Antibody Fv design against an Azospirillum Roadblock/LC7 protein

The target is a Roadblock/LC7 domain-containing protein from Azospirillum, possibly just one domain of it. Its site spans several strands and neighbouring loops, mixing hydrophobic and charged side chains.

Target sequence: MAVASKLVINIEVDDRSVLFPDGKFLSHITLHEDETPEGGEAVRMEGVFHFNESRLGPEIASLEIEDARELARSILDAVFQGRTQHVLSQTTKVAVVFNPNGFVLRFGEGSALRELFIGSPAIIRLAQGILRMTDRLSAMPAH

Starting Fv: VH: QVQLVQSGAEVKKPGASVKVSCKAFGYTFTVYVIHWVRQAPGQGLEWVGWIYPENGSTNYAQKFQGRVTMTRDTSISTAYMELSRLRSDDTAVYYCARFKIIGGYLGIWGQGTMVTVSS VL: DIQMTQSPSSVSASVGDRVTIACRASESVFGDLNWYQQRPGKAPQLLIYAADNLASGVPSRFSGSGSGTDFTLTINSLQPEDFATYYCQQNLDMLSTFGGGTKLEIK

In silico complex, binder last:
């Protein structure tokens, strides 16, 4: 009988991301298995900033599987097309904003807006991690 | 103190070229995109393009493709915009502005450079 | 190209009035919309970014709203220093376009 354990994926941000020109550093992003309020499967994304430089809290977003897959697809499209991609989800608004030196992940709007700058290598690894997590969640036994 | 200082006013004849400079002070020049925006007398703002000083990559408004060239010299923290084959309707104040990645806006503007094109 | 239509092109108002300026995009710019103030003979200055976020140092009488294609700048209780021209700017894919501007004049 296999022992079930929850998958946690850690995405380390490269050194170019540490040189963030606006004075904030993203150290890494963690991906966790999560549940929607209705009991469905979701991917929870948490950001960890260098030192205690941010009070943004650890959670960036929690996306159900199809929204998480759309985010991963949008990241890859943004990287390879060099264009901003907007992902509308029922859980949060998400954009992958193109810049010549990397990407801004934008979550929410107004006073709830959160923005993270991520270099191209790291954001590709994030997309890979999201897809790995969604594959695991999709393979879990159905009710 | 963060600021952008532009070169002085220019008077040119139609068909000539003009090169406006924008010198950056008080910040790391290479890590911020510089936009160029112009304003004809009595008219609104018009985006010309941007340059990323780190690697020199550029993107120009379609209207200016083939006539504008943006360059930089990182050793003196200076961006340049050159506009060729000038016409009378290129008469405008030309601004450089620093783009702030978080937030997505033009936060620091140069003082503007008047370029007058007349016969 | 995304076209930005700004209205009205000018407005006359008195100190203490409430003014609303509209900006419409030809296609969705989502929330990538900024507002700038320009005083005569000066460079533009940022007021609002990302549709509804007040820039640092900007008085709270300024506010922004909207998403998609329709956006609004509101100035509550006009002050003498608010008489200027106001521009919206979309910056989707860093392919910026500006609205035509709204000149706010004292009555």
């Amino acid at each position: 009988m296999a022992v079930a354990s929850k998958l946690v994926i850690n995405i380390e941000v490269d050194d170019r991301s540490v040189l963030f020109p606006d004075g904030k550093f993203l150290s890494h992003i963690t991906l966790h298995e999560d549940e929607t309020p209705e009991g469905g499967e979701a991917v929870r994304m948490e950001g960890v900033f260098h030192f205690n430089e941010s009070r943004l809290g650890p959670e960036i977003a929690s996306l159900e599987i199809e929204d998480a897959r759309e985010l991963a697809r949008s990241i890859l499209d943004a990287v390879f097309q060099g264009r901003t991609q907007h992902v509308l989800s029922q859980t949060t608004k998400v954009a992958v904003v193109f810049n010549p030196n990397g990407f801004v992940l934008r979550f929410g709007e107004g006073s709830a807006l959160r923005e993270l700058f991520i270099g191209s290598p790291a954001i590709i690894r994030l997309a890979q991690g999201i897809l790995r997590m969604t594959d695991r969640l999709s393979a879990m036994p159905a009710h | 103190q963060v600021q952008l200082v532009q070169s002085g006013a220019e008077v040119k004849k139609p068909g000539a070229s003009v090169k406006v400079s924008c010198k950056a002070f008080g910040y790391t020049f290479t890590v911020y995109v510089i936009h160029w925006v112009r304003q004809a007398p009595g008219q609104g703002l018009e985006w010309v393009g941007w340059i990323y000083p780190e690697n020199g990559s550029t993107n120009y408004a379609q209207k200016f493709q083939g006539r504008v060239t943006m360059t930089r010299d990182t050793s003196i923290s200076t961006a340049y915009m050159e506009l060729s084959r000038l016409r009378s309707d290129d008469t405008a104040v030309y601004y450089c502005a620093r783009f702030k990645i978080i937030g997505g806006y033009l936060g620091i503007w140069g003082q503007g450079t008047m370029v007058t094109v007349s016969s | 190209d995304i076209q930005m239509t700004q209205s009205p092109s000018s407005v006359s108002a008195s100190v203490g009035d409430r003014v609303t300026i509209a900006c419409r995009a030809s296609e969705s710019v989502f929330g990538d919309l900024n507002w700038y103030q320009q005083r005569p003979g000066k460079a533009p200055q940022l007021l609002i970014y990302a549709a509804d976020n007040l820039a640092s140092g900007v008085p709270s009488r300024f506010s922004g709203s909207g998403s998609g294609t329709d956006f609004t700048l509101t100035i509550n209780s006009l002050q003498p220093e608010d008489f200027a021209t106001y521009y919206c700017q979309q910056n989707l894919d860093m392919l910026s376009t500006f609205g035509g501007g709204t000149k706010l004049e004292i009555k």

Numbering is sequential along each chain, not by an antibody scheme. Binder residues are marked heavy or light, and unmarked residues belong to the target. At the start, CDR-H3 lies against target F20, V104, E115 and F117, the other heavy loops meet P100, and the light chain reaches R83, T84, H86 and R106. All structures and binding outcomes here come from computation, not experiment. Each design mutates the best so far, called the incumbent, and only mutations in a new incumbent carry forward.

Design 1 changes G to K at heavy position 103, where the CDR-H3 backbone hydrogen bonds to target E115. It ranks far lower, with no reliable placement on the target. Although lysine could pair with glutamate, this spot probably needs glycine's small size or backbone flexibility.

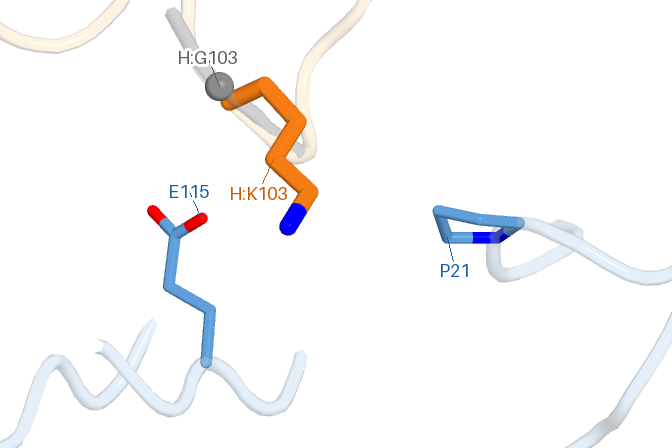
G to K at heavy position 103 near target P21 and E115, with the old side chain gray, the new one orange and target residues blue. The close-ups each come from a single predicted structure, whose polar contacts are dashed; some don't hold up in repeat predictions, and the text doesn't count them.

Design 2 changes I to L at heavy position 102, which rests against target F20, D22, V104 and E115. Predicted affinity increases, making this the incumbent. Leucine keeps all those contacts except D22, while light N53 gains G110 and light L92 loses H86. Branching farther from the backbone may fit the hydrophobic F20 and V104 surface better.

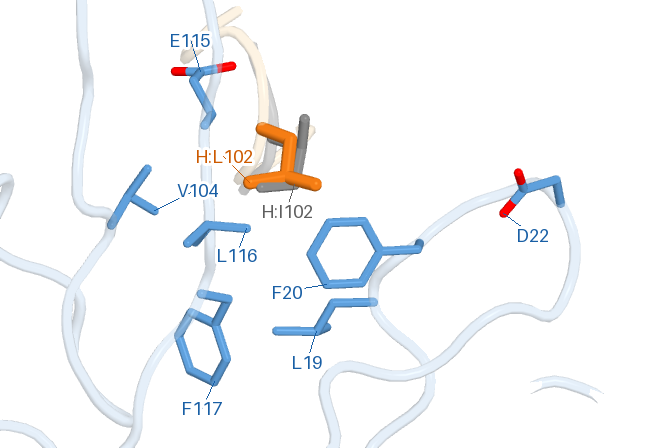
I to L at heavy position 102, with target F20, D22, V104 and E115.

Design 3 combines L to Y at heavy position 102, G to W at heavy position 104 and N to V at light position 53. The leucine contacts F20, V104 and E115, the glycine grazes R106, and the asparagine meets G110. The result comes out far behind in the prediction, without a dependable pose. Two added aromatic side chains may overcrowd CDR-H3.

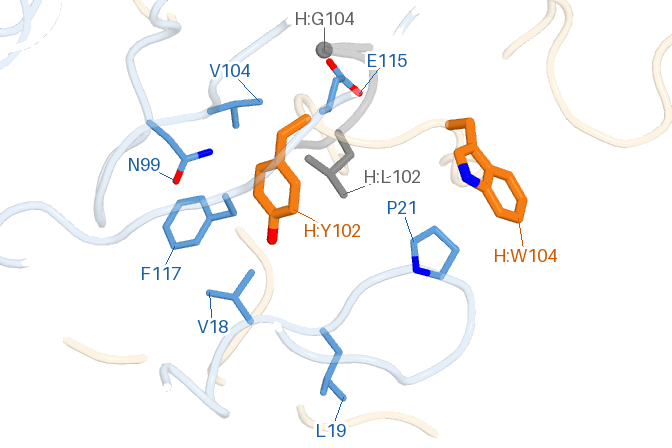
L to Y at heavy position 102 and G to W at heavy position 104, with target V104, E115 and F117.

Design 4 pairs G to K at heavy position 103 with D to P at light position 52. The glycine bonds to E115, and the aspartate bonds to the G110 backbone near the similarly charged E109. This is a far poorer predicted binder, and its placement is uncertain. The lysine alone does as much in design 1, so the proline's effect is unknown.

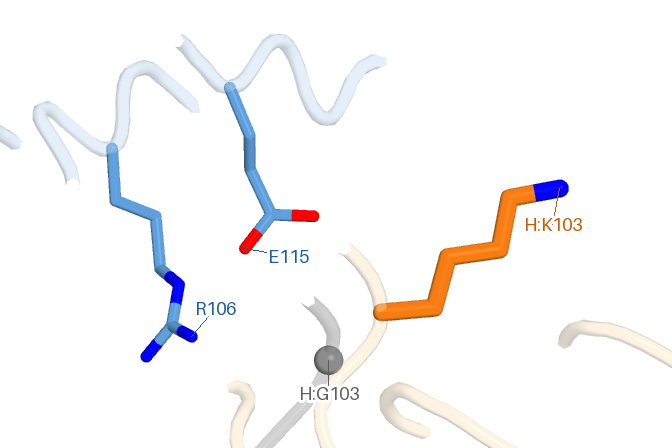
G to K at heavy position 103, with target R106 and E115.

Design 5 changes I to F at heavy position 101, which touches F117, and G to A at heavy position 103, the partner of E115. Predicted affinity decreases sharply, and no clear binding mode emerges. Even a methyl group may be too much at heavy position 103, though the phenylalanine could equally be responsible.

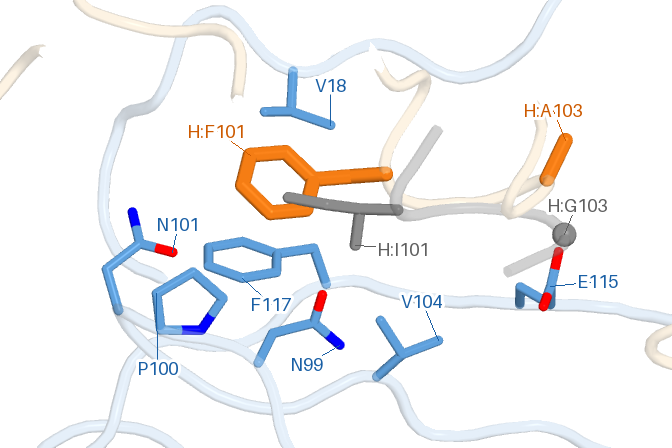
I to F at heavy position 101 and G to A at heavy position 103, with target N99, E115 and F117.

Design 6 makes E to Y at heavy position 54, G to N at heavy position 104 and D to H at light position 32. The glutamate has no lasting contact, the glycine grazes R106, and the aspartate hydrogen bonds to H86 and forms a salt bridge with R106. It ranks about level, so the incumbent stays. The two heavy positions engage no more than before, though heavy I101 gains V104. Light H32 keeps the H86 bond and lies against V97 and R106, perhaps offsetting the lost salt bridge.

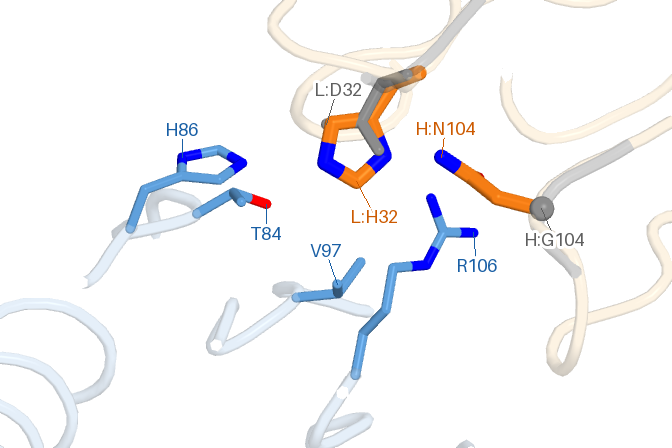
D to H at light position 32 and G to N at heavy position 104, with target H86, V97 and R106.

Design 7 changes V to Y at heavy position 33, Y to G at heavy position 52 and D to I at light position 52. Both heavy residues touch P100, the tyrosine also contacts and bonds to N101, and the aspartate bonds to G110. The design ranks lower. Heavy Y33 keeps P100 and bonds to N101, and light I52 meets E109 and G110, but heavy G52 holds nothing. Losing the ring at heavy position 52 may outweigh the gains.

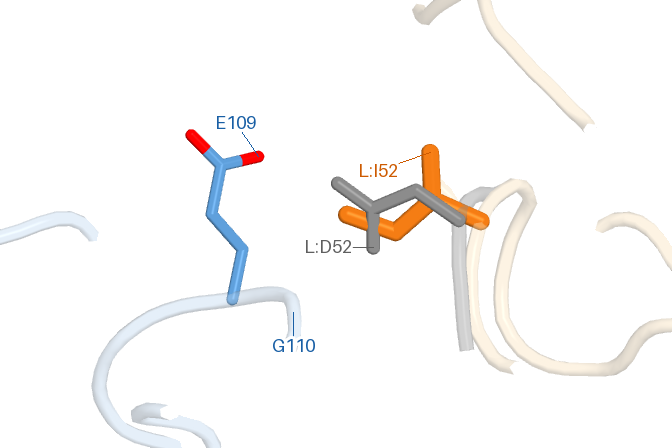
D to I at light position 52, with target E109 and G110.

Design 8 joins L to Y at heavy position 102, seated on F20, V104 and E115, with Y to R at light position 49, a framework residue brushing L113. It comes out behind in the prediction. Light R49 forms a salt bridge with E115, while heavy Y102 contacts P21, E115, L116 and F117 and bonds to the F117 backbone. These additions may not repay leaving F20 and V104.

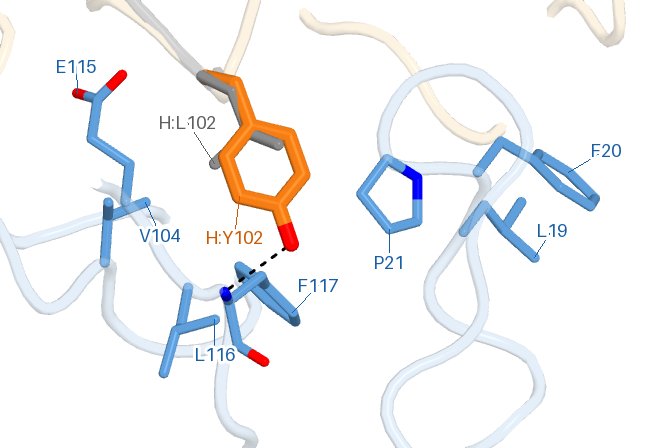
L to Y at heavy position 102, with target F20, P21, V104 and F117.

Design 9 changes I to R at heavy position 101 and L to R at heavy position 102, which between them cover F117, F20, V104 and E115. It ranks far lower and cannot be placed with confidence. Two long, charged side chains probably suit this largely hydrophobic patch poorly.

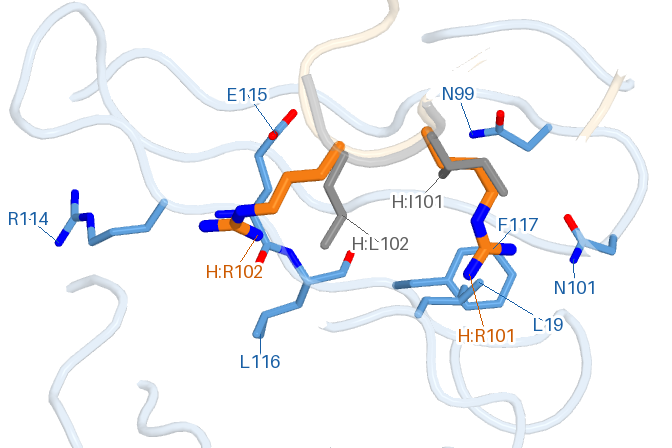
I to R at heavy position 101 and L to R at heavy position 102, overlaid on the earlier pose with target E115 and F117.

Design 10 makes F to H at heavy position 99, which only brushes target N99, and K to Q at heavy position 100, which has no stable contact. It is a better predicted binder and becomes the incumbent. Heavy H99 hydrogen bonds to target N99, while heavy Q100 stays unengaged. Backbone bonds appear from heavy V31 to N101 and heavy G103 to R106, and light N53 reaches L113. A polar ring plausibly suits the asparagine, but neither mutation is tested alone.

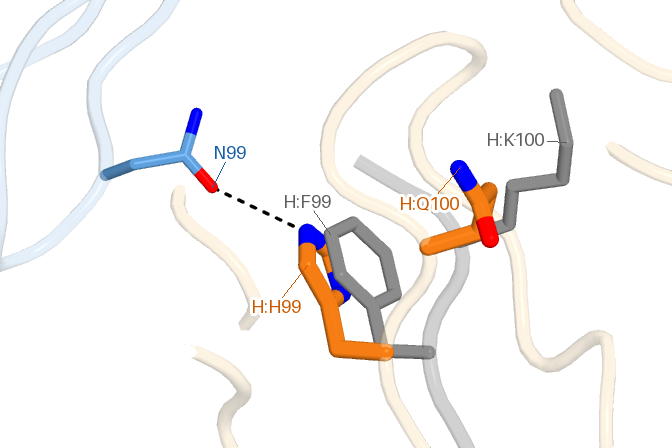
F to H at heavy position 99 and K to Q at heavy position 100, with target N99.

Design 11 changes D to S at light position 52, bonded to G110 near E109, and D to Q at light position 93, which has a salt bridge to R83 and hydrogen bonds to T84. Predicted affinity is essentially unchanged, and neither mutation is kept. Light S52 merely grazes G110. Light Q93 retains the packing and the T84 backbone bond, but loses the salt bridge. Relief of repulsion near E109 may balance the lost bonds.

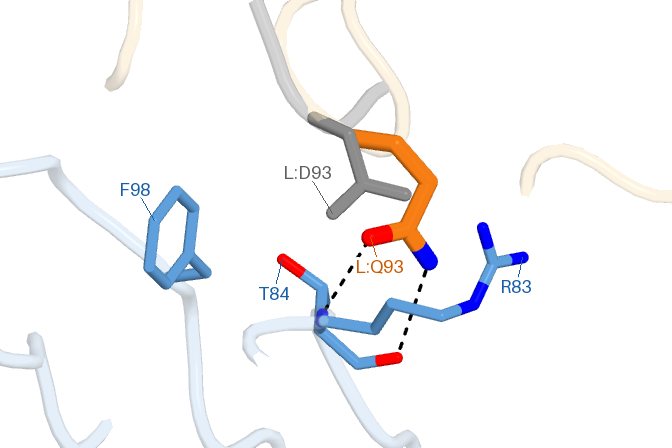
D to Q at light position 93, with target R83, T84 and F98.

Design 12 combines G to D at heavy position 104, D to H at light position 32 and N to T at light position 53. The glycine grazes R106, the aspartate pairs with it, and the asparagine touches G110 and L113. This set comes out ahead in the prediction and carries forward. Heavy D104 and light H32 both contact V97, and the histidine bonds to H86. Light T53 bonds to the G110 backbone and shares L113 with light Y49. The new aspartate may replace the negative charge removed near R106, which design 6 does not do, though no salt bridge appears.

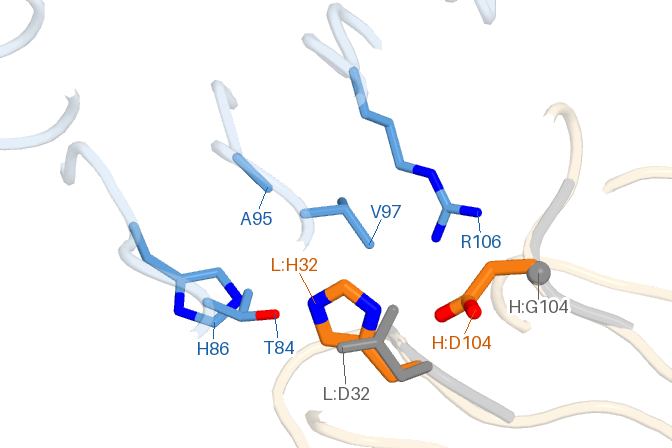
D to H at light position 32 and G to D at heavy position 104, with target H86, V97 and R106.

Design 13 changes V to N at heavy position 33, against P100, and I to V at heavy position 101, now against V18, N99 and F117. Predicted affinity decreases. Heavy N33 still meets P100, heavy V101 trades V18 for L19, and heavy H99 loses its bond to N99. Both mutations remove hydrophobic surface, which may loosen the fit.

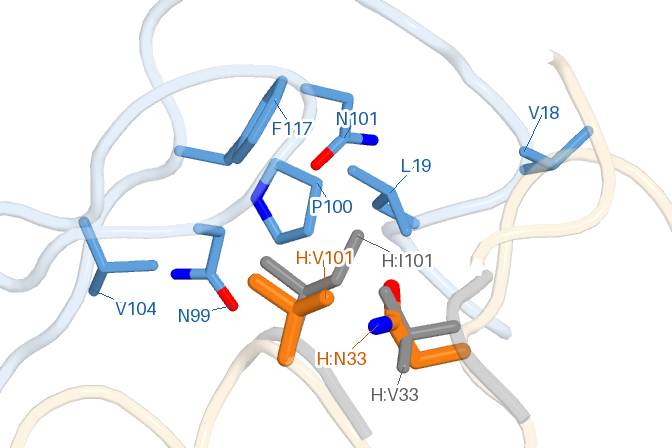
I to V at heavy position 101 and V to N at heavy position 33, with target V18, L19, P100 and F117.

Design 14 makes L to G at heavy position 102, D to K at heavy position 104 and Y to T at light position 49. The leucine covers F20, V104 and E115, the aspartate V97, and the tyrosine L113. A far poorer predicted binder results, with no trustworthy pose. Lost packing and a positive charge near R106 are both plausible causes.

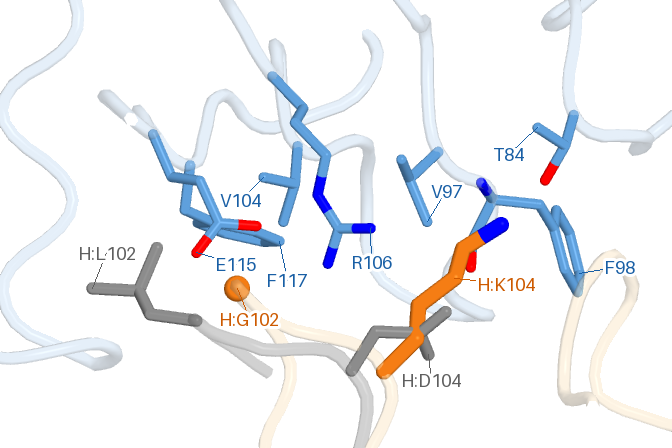
L to G at heavy position 102 and D to K at heavy position 104, overlaid on the earlier pose with target V97, V104 and R106.

Design 15 changes V to W at heavy position 31, F to Y at light position 30 and A to N at light position 50. The valine touches S17 and bonds through its backbone to N101, the phenylalanine rests on H86, and the alanine skims R106 and L113. It ranks far lower. Heavy W31 lies on R16 and F25, light Y30 keeps H86, and light N50 bonds to R106. Heavy H99 and light T53 lose their hydrogen bonds and heavy I101 leaves V18, suggesting that added bulk shifts the interface.

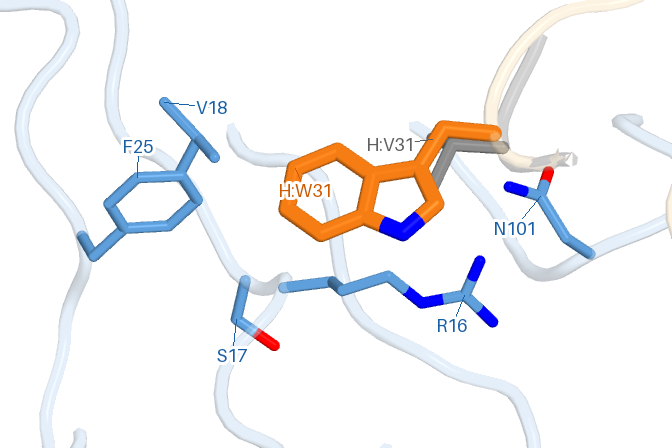
V to W at heavy position 31, with target R16, S17, F25 and N101.

Design 16 changes Y to R at heavy position 52, whose ring lies on P100 and N101. It comes out behind in the prediction. Arginine keeps both contacts and bonds to the P100 backbone, but heavy H99 loses its N99 bond. A flat ring probably fits against proline better than a flexible, charged chain does.

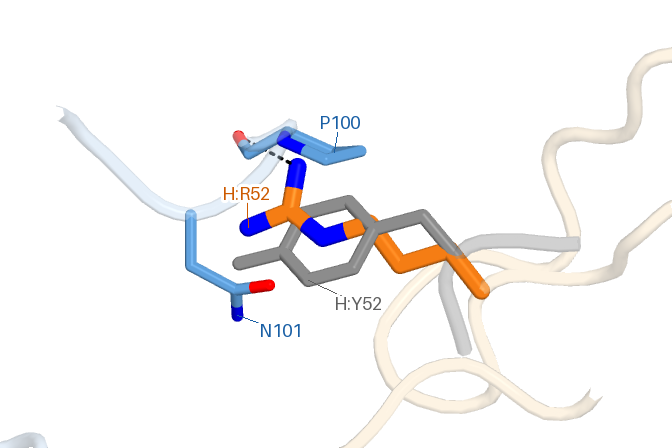
Y to R at heavy position 52, with target P100 and N101.

Design 17 pairs L to R at heavy position 102, on F20, V104 and E115, with D to T at heavy position 104, on V97. Predicted affinity decreases. Heavy R102 keeps F20 and E115 and bonds to the L19 backbone but leaves V104, while heavy T104 only skims V97, R106 and E115. Looser packing on the two target valines may explain the drop.

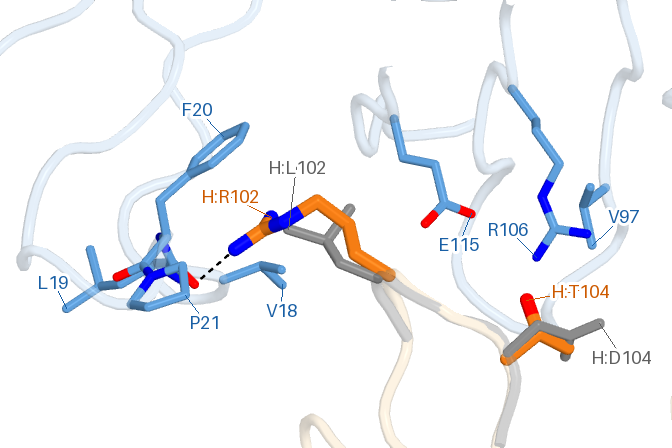
L to R at heavy position 102 and D to T at heavy position 104, with target L19, F20, V97 and E115.

Design 12 is the overall best, ranking far higher than the start with a confidently predicted interface. Its accumulated mutations give heavy H99, Q100, L102 and D104, and light H32 and T53.

Final Fv: VH: QVQLVQSGAEVKKPGASVKVSCKAFGYTFTVYVIHWVRQAPGQGLEWVGWIYPENGSTNYAQKFQGRVTMTRDTSISTAYMELSRLRSDDTAVYYCARHQILGDYLGIWGQGTMVTVSS VL: DIQMTQSPSSVSASVGDRVTIACRASESVFGHLNWYQQRPGKAPQLLIYAADTLASGVPSRFSGSGSGTDFTLTINSLQPEDFATYYCQQNLDMLSTFGGGTKLEIK

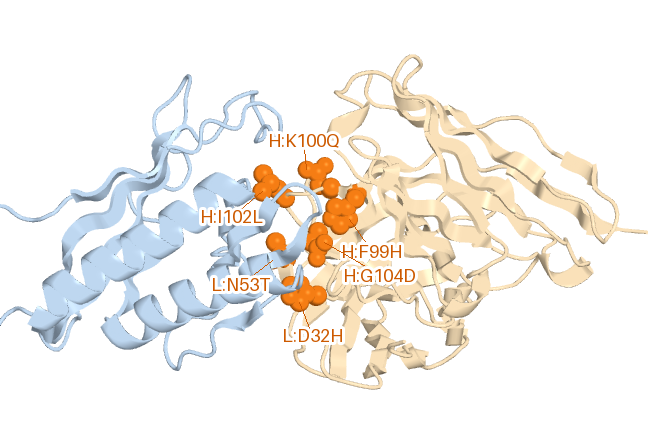
The final complex, with the target pale blue, the binder pale orange and side chains that differ from the start as orange spheres.

The predictions favor an interface centred on CDR-H3, with medium-sized aliphatic side chains on the hydrophobic patch: heavy I101 against V18 and F117, and heavy L102 against F20 and V104. Beside them, they favor glycine at heavy position 103, whose backbone bonds to R106 and E115, and they favor the aromatic heavy Y52 over P100. Single mutations support the choices at heavy positions 52, 102 and 103.

Around this core, the predictions favor polar residues, though only as tested in groups: heavy H99 at N99, heavy D104 at V97, light H32 at H86 and light T53 at G110. Light D93 holds R83 and T84, but its charge may be dispensable. They disfavor positive charges at heavy positions 101 to 104, combinations that put large rings there or shrink the aliphatic pair, and new polar bonds gained at the cost of existing packing.